# Nanobody swaps against an ArnR1-like winged helix-turn-helix protein

The surface covered by this nanobody spanned a helical face of the target and the strands and loops beside it, with a mix of aromatic, aliphatic, polar and charged side chains. The target was an ArnR1-like winged helix-turn-helix domain-containing protein from unclassified Nitrososphaerota.

Target sequence: MVHNNATVTDTLAIILASATGKGVSDKEIMSRTHLSYNYLLRYLTVLFQNVLIEYDESTNLLTTSEKGKRLLVTCKEIRKFIH

Starting nanobody (VHH, 126 residues): QVQLQESGGGLVMTGGSLRLSCAVSGRTSIILGLAWFRQAPGKEREFVSGMEIMRGETYSADSVKDRFTISRDKTKNTVYLQMNSLKPEDTAVYYCAALVYYSVDSWESPDGYDYWGQGTQVTVSS

Predicted complex (target, then binder):
């Protein structure tokens, strides 16, 4: 799938929003973002390194961290301001 | 940070078998891939076998794909390399490595791996 017109920041926010709560699989995130797996891995690098998302090997679920949830709130507030 | 510690190396006769272990500790939640590399004297470090963590897919160099098998015990945070039908050309220091930055679009390049163990010597005698 060709990934057009989305900014990196928008895509990171979609991933974080998708993984709130009990967590989601990589397949669910790919479905929501239309990313290929390799592109998802590039985003996950940034998210893991900044402690914004976590991966649980026992459940194979990705879960947005508390820091990631706070970033999401900030992003939603900024979006309201400029829209 | 991630710490890696290899064990299980040693001296073995041609045709023999060894199983290497790599204990993985620290911030294991950021790891995207785990792999074995090897370096023979006077040569560059080369890819042996690797595993992508989330999907569990494995990759092996052509020279070893029918003889070496990578596996993982999630409960022990340990990665194994089962080496069968060993040859003198398999003699090398074997390194365990962890990939946390997926930026080179390859699981086989040593430049893509961010954390390394100290290595374990494997010597295959005639």
């Amino acid at each position: 799938m060709v990934h057009n017109n989305a900014t990196v920041t928008d895509t990171l926010a979609i991933i974080l929003a998708s993984a709130t709560g009990k967590g989601v699989s990589d397949k669910e995130i790919m479905s929501r973002t239309h990313l290929s797996y390799n592109y998802l891995l590039r985003y996950l690098t940034v998210l893991f390194q900044n402690v914004l998302i976590e991966y649980d090997e026992s459940t194979n679920l990705l879960t947005t961290s508390e820091k990631g949830k706070r970033l999401l709130v900030t992003c939603k507030e900024i979006r309201k301001f400029i829209h | 940070q991630v710490q890696l510690q290899e064990s299980g190396g040693g001296l073995v006769m041609t045709g023999g078998s060894l199983r290497l272990s790599c204990a993985v500790s620290g911030r294991t939640s950021i790891i995207l891939g785990l792999a074995w590399f090897r370096q023979a004297p006077g040569k560059e470090r080369e890819f042996v076998s690797g595993m992508e963590i989330m999907r569990g897919e494995t990759y092996s160099a052509d020279s070893v794909k029918d003889r070496f098998t990578i596996s993982r015990d999630k409960t022990k945070n340990t990665v194994y390399l089962q080496m069968n039908s060993l040859k003198p050309e398999d003699t090398a220091v074997y390194y365990c490595a962890a990939l946390v930055y997926y930026s080179v679009d390859s699981w086989e390049s040593p430049d893509g791996y961010d954390y390394w163990g100290q290595g374990t010597q494997v010597t295959v005698s005639s």

Every structure and binding outcome here was computed, and nothing was measured. Numbering runs sequentially along each chain and follows no antibody scheme. Each step made one or more swaps in the reference, the best design up to that point, and was compared with it.

## 1. R55H

For binding to the target, R55H was predicted to be harmful. It replaced a long, positive CDR2 side chain with a shorter, mostly neutral ring. Neither the starting nanobody nor the variant could be placed reliably on the target, so contacts could not explain the loss.

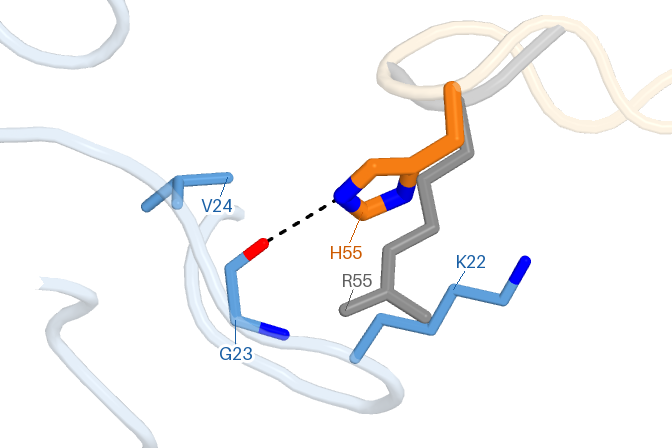
R55H near target K22, G23 and V24, with the old binder laid onto the new pose, the old side chain in gray, the new one in orange and target residues in blue. Each close-up shows one of several predicted models, with close polar atoms joined by dashes; only those that persist from model to model count as bonds in the text.

## 2. R27Y/L32M/Y102N/W107F

R27Y/L32M/Y102N/W107F versus the reference: the predicted binding advantage went to the reference. CDR1 lost a charge and traded leucine for flexible methionine, while two CDR3 aromatics became smaller residues. The binding mode remained uncertain.

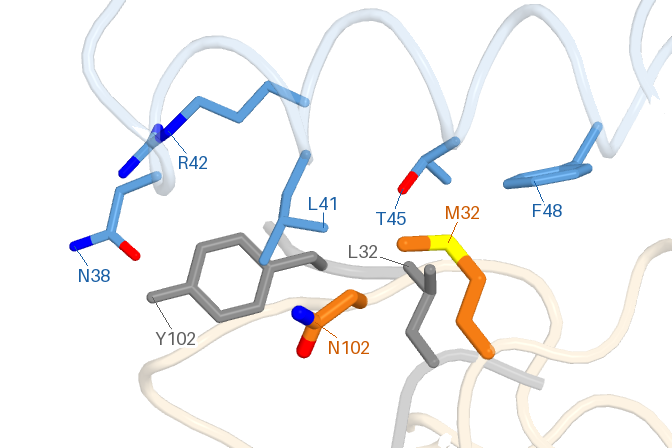
Y102N and L32M with target N38, L41, R42, T45 and F48.

## 3. I53Y/Y101G/Y102H/D105P

Once I53Y/Y101G/Y102H/D105P was made, the binder was expected to grip the target more loosely than the reference did. Glycine frees a backbone and proline restricts it, so CDR3 may have changed shape, but there was no dependable complex in which to check.

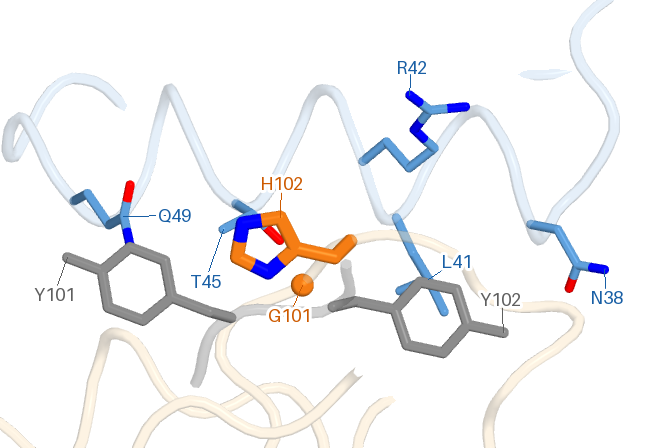
Y102H and Y101G with target N38, L41, R42, T45 and Q49.

## 4. R55Q/L99Q/D105R/W107R

What R55Q/L99Q/D105R/W107R did to predicted binding was weaken it. The swaps removed a CDR2 charge and made CDR3 more positive and less hydrophobic. With the placement unresolved, no single swap could be blamed.

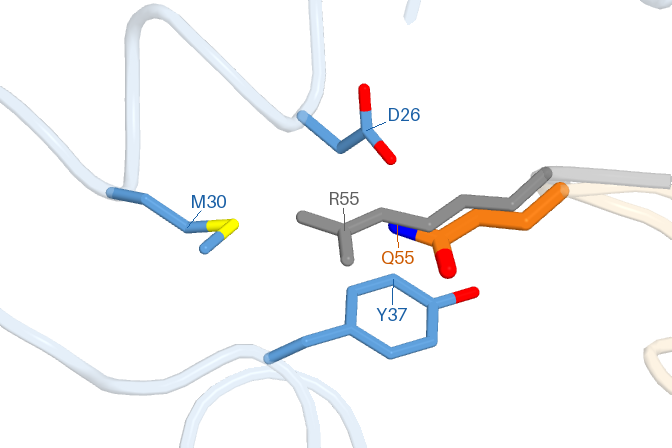
R55Q with target D26, M30 and Y37.

## 5. I30N/I53R/M54H/V100L

For modelled binding, I30N/I53R/M54H/V100L was detrimental. Three hydrophobic side chains in CDR1 and CDR2 became polar or charged, and a CDR3 valine grew. Losing nonpolar surface may have mattered, though no trustworthy contacts supported that reading.

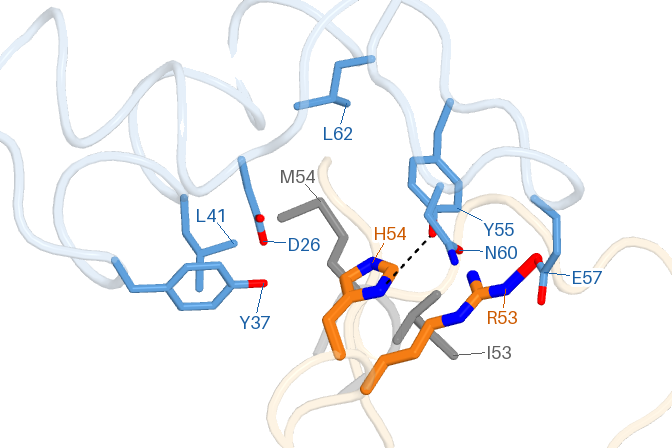
M54H and I53R with target D26, Y37, L41, Y55, E57, N60 and L62.

## 6. L32V/I53L/Y101T/D105E

Between L32V/I53L/Y101T/D105E and the reference, predicted binding favored the reference. Three swaps were conservative, and Y101T put a small polar side chain in place of a CDR3 ring. The nanobody still had no clear position on the target, leaving the cause open.

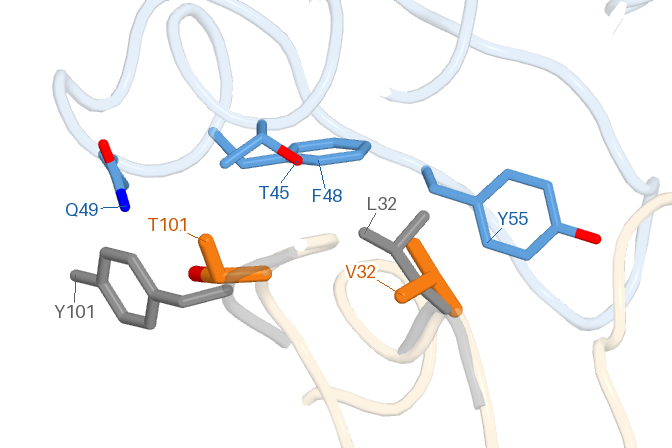
Y101T and L32V with target T45, F48, Q49 and Y55, the old binder laid onto the new pose.

## 7. L32A

With L32A in place, the binder was expected to hold the target less tightly than the reference did. Cutting this CDR1 leucine back to a methyl group removed hydrophobic bulk, but the models were too uncertain to show what it had touched.

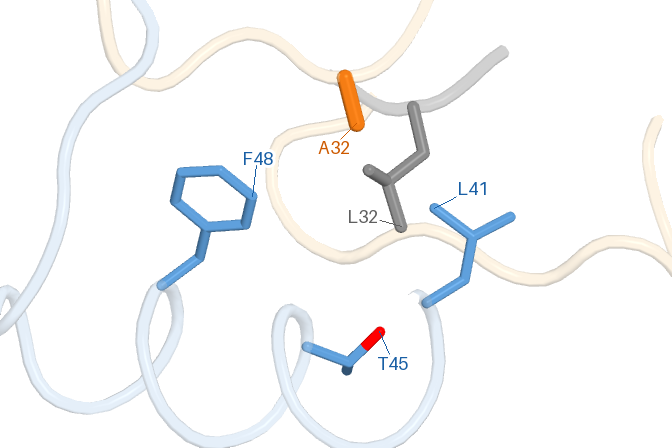
L32A with target L41, T45 and F48.

## 8. I53S/Y101F/Y102M

The effect of I53S/Y101F/Y102M was to weaken computed binding. Binder position 53 became small and polar, 101 kept its ring without the hydroxyl, and 102 became a flexible thioether. No credible interface emerged to separate their effects.

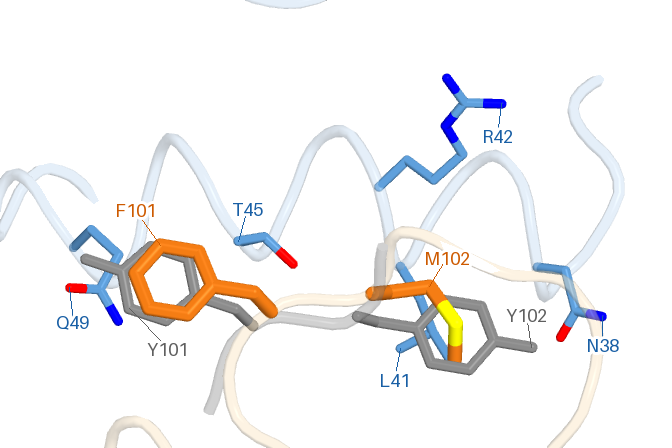
Y102M and Y101F with target N38, L41, R42, T45 and Q49.

## 9. R55Y

For binding to the target, R55Y was predicted to be unfavorable. Like histidine, tyrosine was a poorer choice than arginine at this CDR2 position in the starting nanobody. The unsettled models did not show why.

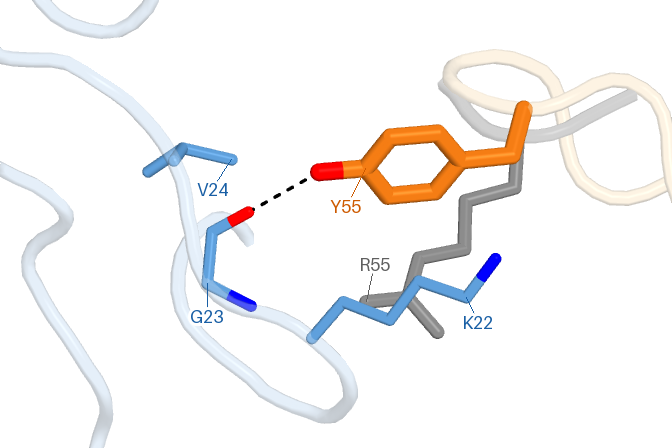
R55Y near target K22, G23 and V24, the old binder laid onto the new pose.

## 10. L32P

L32P versus the reference: the reference had the advantage in predicted binding. Proline removed the leucine's reach and constrained the CDR1 backbone. Together with L32A, this suggested that the leucine was useful, although neither variant docked convincingly.

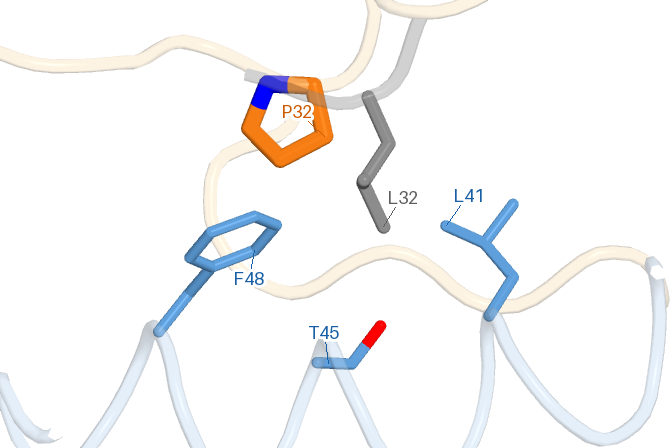
L32P with target L41, T45 and F48.

## 11. Y101N

Once Y101N was made, the binder was expected to grip the target far more tightly than the reference did. The nanobody now took up a well-defined position, with CDR3 N101 resting against target T45.

This lone swap accounted for the gain. A plausible inference was that an aromatic ring was too bulky to lie against the target helix, whereas a compact polar side chain fitted. Shrinking the residue had not been enough in steps 3 and 6, where other swaps accompanied it. Y101N was carried forward as the new reference.

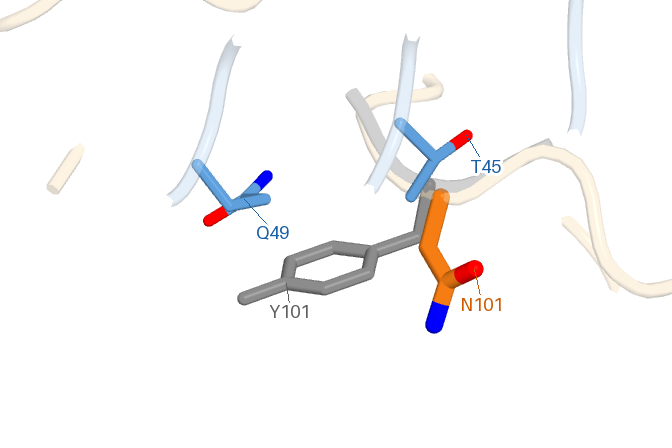
Y101N with target T45 and Q49.

## 12. I30L/L32V/R55G/D105R

What I30L/L32V/R55G/D105R did to predicted binding was weaken it severely. In the reference, binder I30 had leaned on target F48 and Q49, and binder L32 on target F48. Binder R55 had formed a salt bridge with target D26 and lain against target Y37, while binder D105 had hydrogen-bonded to target N38.

The variant could no longer be placed reliably. Contacts in all three CDRs had been disturbed together, so their separate costs were unknown.

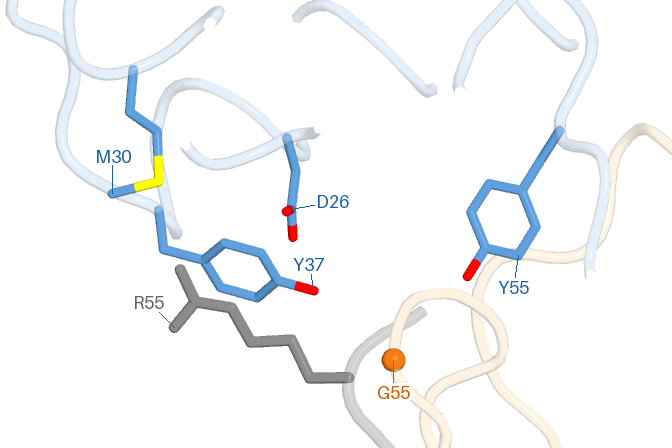
R55G with target D26, M30, Y37 and Y55.

## 13. I30G/E52D/R55Q/W107R

For binding to the target, I30G/E52D/R55Q/W107R was predicted to be beneficial. Binder D52 kept the hydrogen bond that E52 had made to target Y37 and also packed against that residue, perhaps because the shorter acid let CDR2 sit closer. Binder Q55 stayed against target Y37 and exchanged the salt bridge to target D26 for a hydrogen bond.

In CDR3, W107 had rested on target L41, whereas R107 hydrogen-bonded to target N38, and the unchanged Y102 gained contact with target R42. In CDR1, G30 only grazed target F48, giving up the isoleucine's packing there and on target Q49. Hydrogen bonds were also lost between binder R27 and the backbone of target Q49, and between the backbone of binder M54 and target Y55.

No swap could be credited alone in this mixed exchange. All four were carried forward.

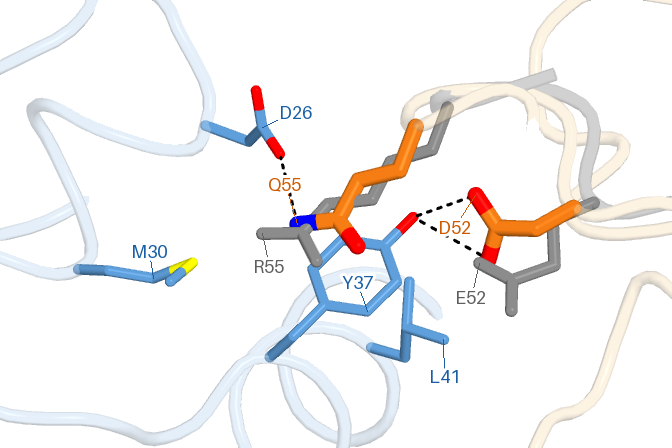
R55Q and E52D with target D26, M30, Y37 and L41.

## 14. E57T/V104D/G112V

E57T/V104D/G112V versus the reference: the predicted binding advantage went to the variant. Binder V104 had made no lasting contact, but D104 formed a salt bridge with target R42, giving that positive side chain an acidic partner in CDR3. Binder positions 57 in CDR2 and 112 in CDR3 had no persistent contact before or after.

Elsewhere, framework R72 came to rest on target E57. Binder Q55 lost its hydrogen bond to target D26, and binder Y102 and R107 lost theirs to target N38. The new salt bridge was a likely source of the gain, although V104D was never tried alone. All three swaps entered the reference.

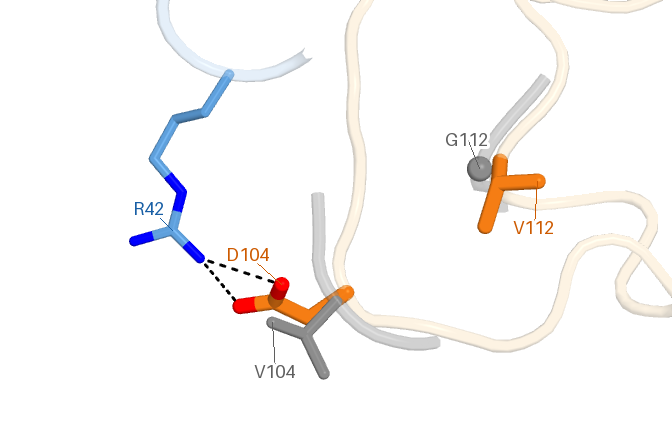
V104D and G112V with target R42.

## 15. D52E/I53W/Q55R/N101Q

After D52E/I53W/Q55R/N101Q, the binder was expected to hold the target more loosely than the reference did. In CDR2, E52 kept the hydrogen bond and packing with target Y37, and R55 stayed on that tyrosine while regaining the salt bridge to target D26. Binder W53 lay against target E57, as I53 had, and added a hydrogen bond to it.

In CDR3, Q101 still touched target T45 but lacked the hydrogen bond that N101 made to target Q49, possibly because the amide now reached too far. Binder M54 lost contact with target L62, and framework K74 left target E57 to hydrogen-bond with target N60. The added polar contacts apparently did not offset these losses, and the swaps were dropped.

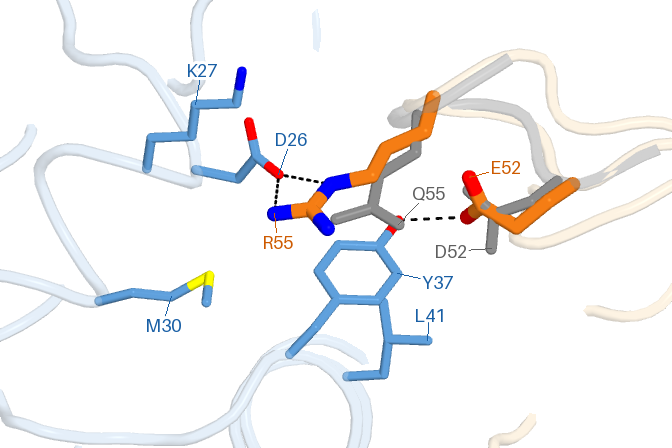
Q55R and D52E with target D26, K27, M30, Y37 and L41.

## 16. N101T

What N101T did to predicted binding was leave it about as it was. Like asparagine, threonine sat against target T45 and hydrogen-bonded to target Q49, suggesting that compactness and polarity mattered more than the amide itself. The loss in step 6 therefore probably reflected the accompanying swaps or the earlier background. The reference kept N101.

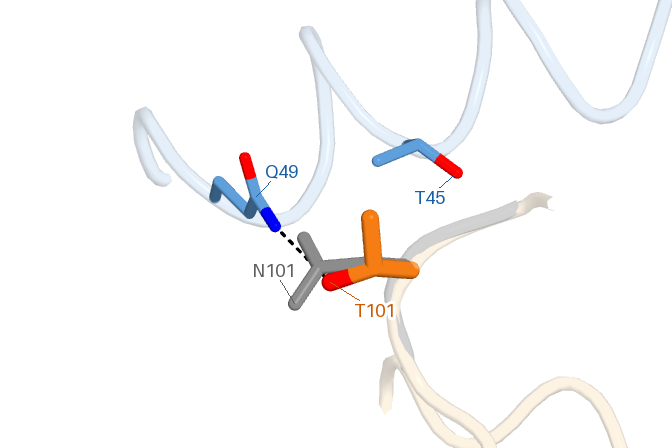
N101T with target T45 and Q49.

## 17. R27Y/D52M/Y102E

For modelled binding, R27Y/D52M/Y102E was very harmful. Binder R27 had only brushed target F48, V51 and I53, but binder D52 had hydrogen-bonded to and packed against target Y37. Binder Y102 had lain across target N38, L41 and R42, with a backbone hydrogen bond to target T45.

The variant had no dependable binding mode. Methionine lacks the carboxylate and glutamate lacks the broad ring, so either swap could have been responsible, and R27Y could not be excluded. None was kept.

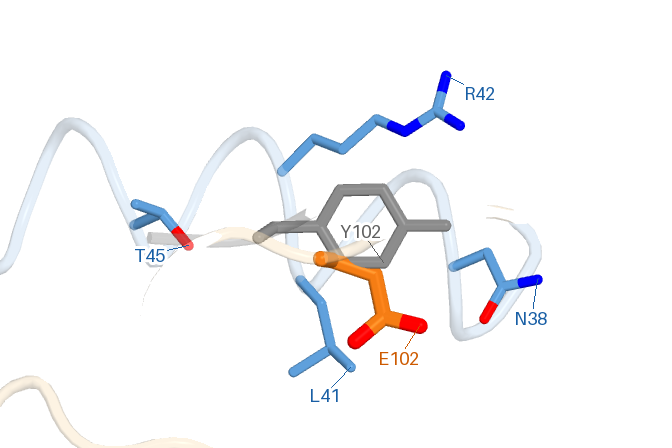
Y102E with target N38, L41, R42 and T45.

## 18. G30E/D52E/Q55R/N101P

G30E/D52E/Q55R/N101P versus the reference: predicted binding favored the reference by a wide margin. Binder G30 had skimmed target F48, binder D52 and Q55 had engaged target Y37, and binder N101 had met target T45 and Q49. After the swaps, the placement became unreliable.

Binder E52 and R55 had been compatible with a defined complex in steps 11 and 15, so suspicion fell more on the other swaps. Proline could not supply the side-chain hydrogen bond to target Q49 and may have bent CDR3, while G30E put a charge near target F48. The reference stood.

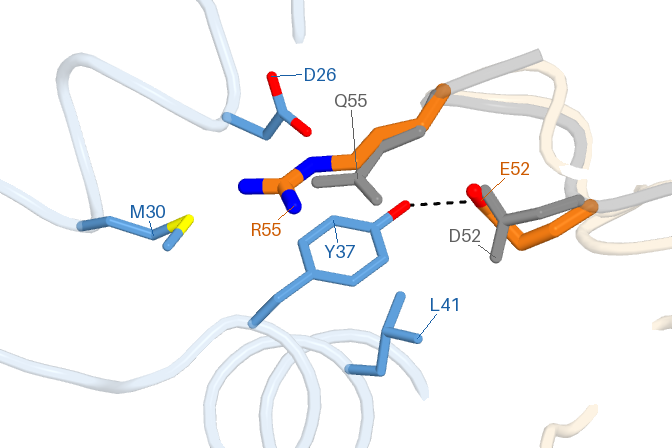
D52E and Q55R with target D26, M30, Y37 and L41.

## The final design

The best design came from step 14 and carried I30G/E52D/R55Q/E57T/Y101N/V104D/W107R/G112V. It was predicted to bind far better than the starting nanobody, through a confidently modelled interface.

Final sequence: QVQLQESGGGLVMTGGSLRLSCAVSGRTSGILGLAWFRQAPGKEREFVSGMDIMQGTTYSADSVKDRFTISRDKTKNTVYLQMNSLKPEDTAVYYCAALVNYSDDSRESPDVYDYWGQGTQVTVSS

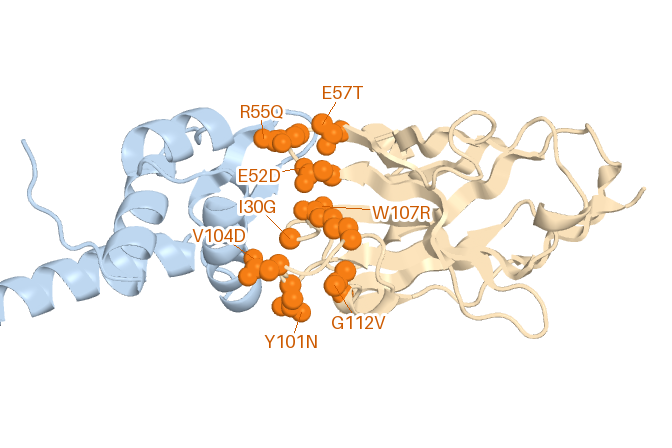
The whole final complex, with the target in pale blue, the binder in pale orange and side chains that differ from the start as orange spheres.

## What the predictions favored

Along the target helix, the predictions favored a compact polar residue at binder position 101, asparagine or threonine, facing target T45 and Q49. This was the best-isolated preference. Beside it, the preferred design had an aromatic Y102 across target N38, L41 and R42, and an acidic D104 paired with target R42.

In CDR2, the favored arrangement placed a short acid at 52 and glutamine at 55 against target Y37. The flexible, nonpolar binder M54 nestled among target D26, Y37, L44, Y55 and L62. In CDR1, hydrophobic L32 covered target F48, and S29 hydrogen-bonded to the backbone of target Y55. Binder I53 and framework R72 and K74 gathered around target E57, with R72 forming a salt bridge. Most of these assignments rested on modelled contacts and grouped swaps.

The predictions argued against tyrosine at binder position 101 and against alanine or proline at 32. Less directly, they disfavored glutamine or proline at 101, removing the acid at 52 and replacing the tyrosine at 102. They also gave no net reward for extra polar contacts in CDR2 when existing packing and the hydrogen bond to target Q49 were lost.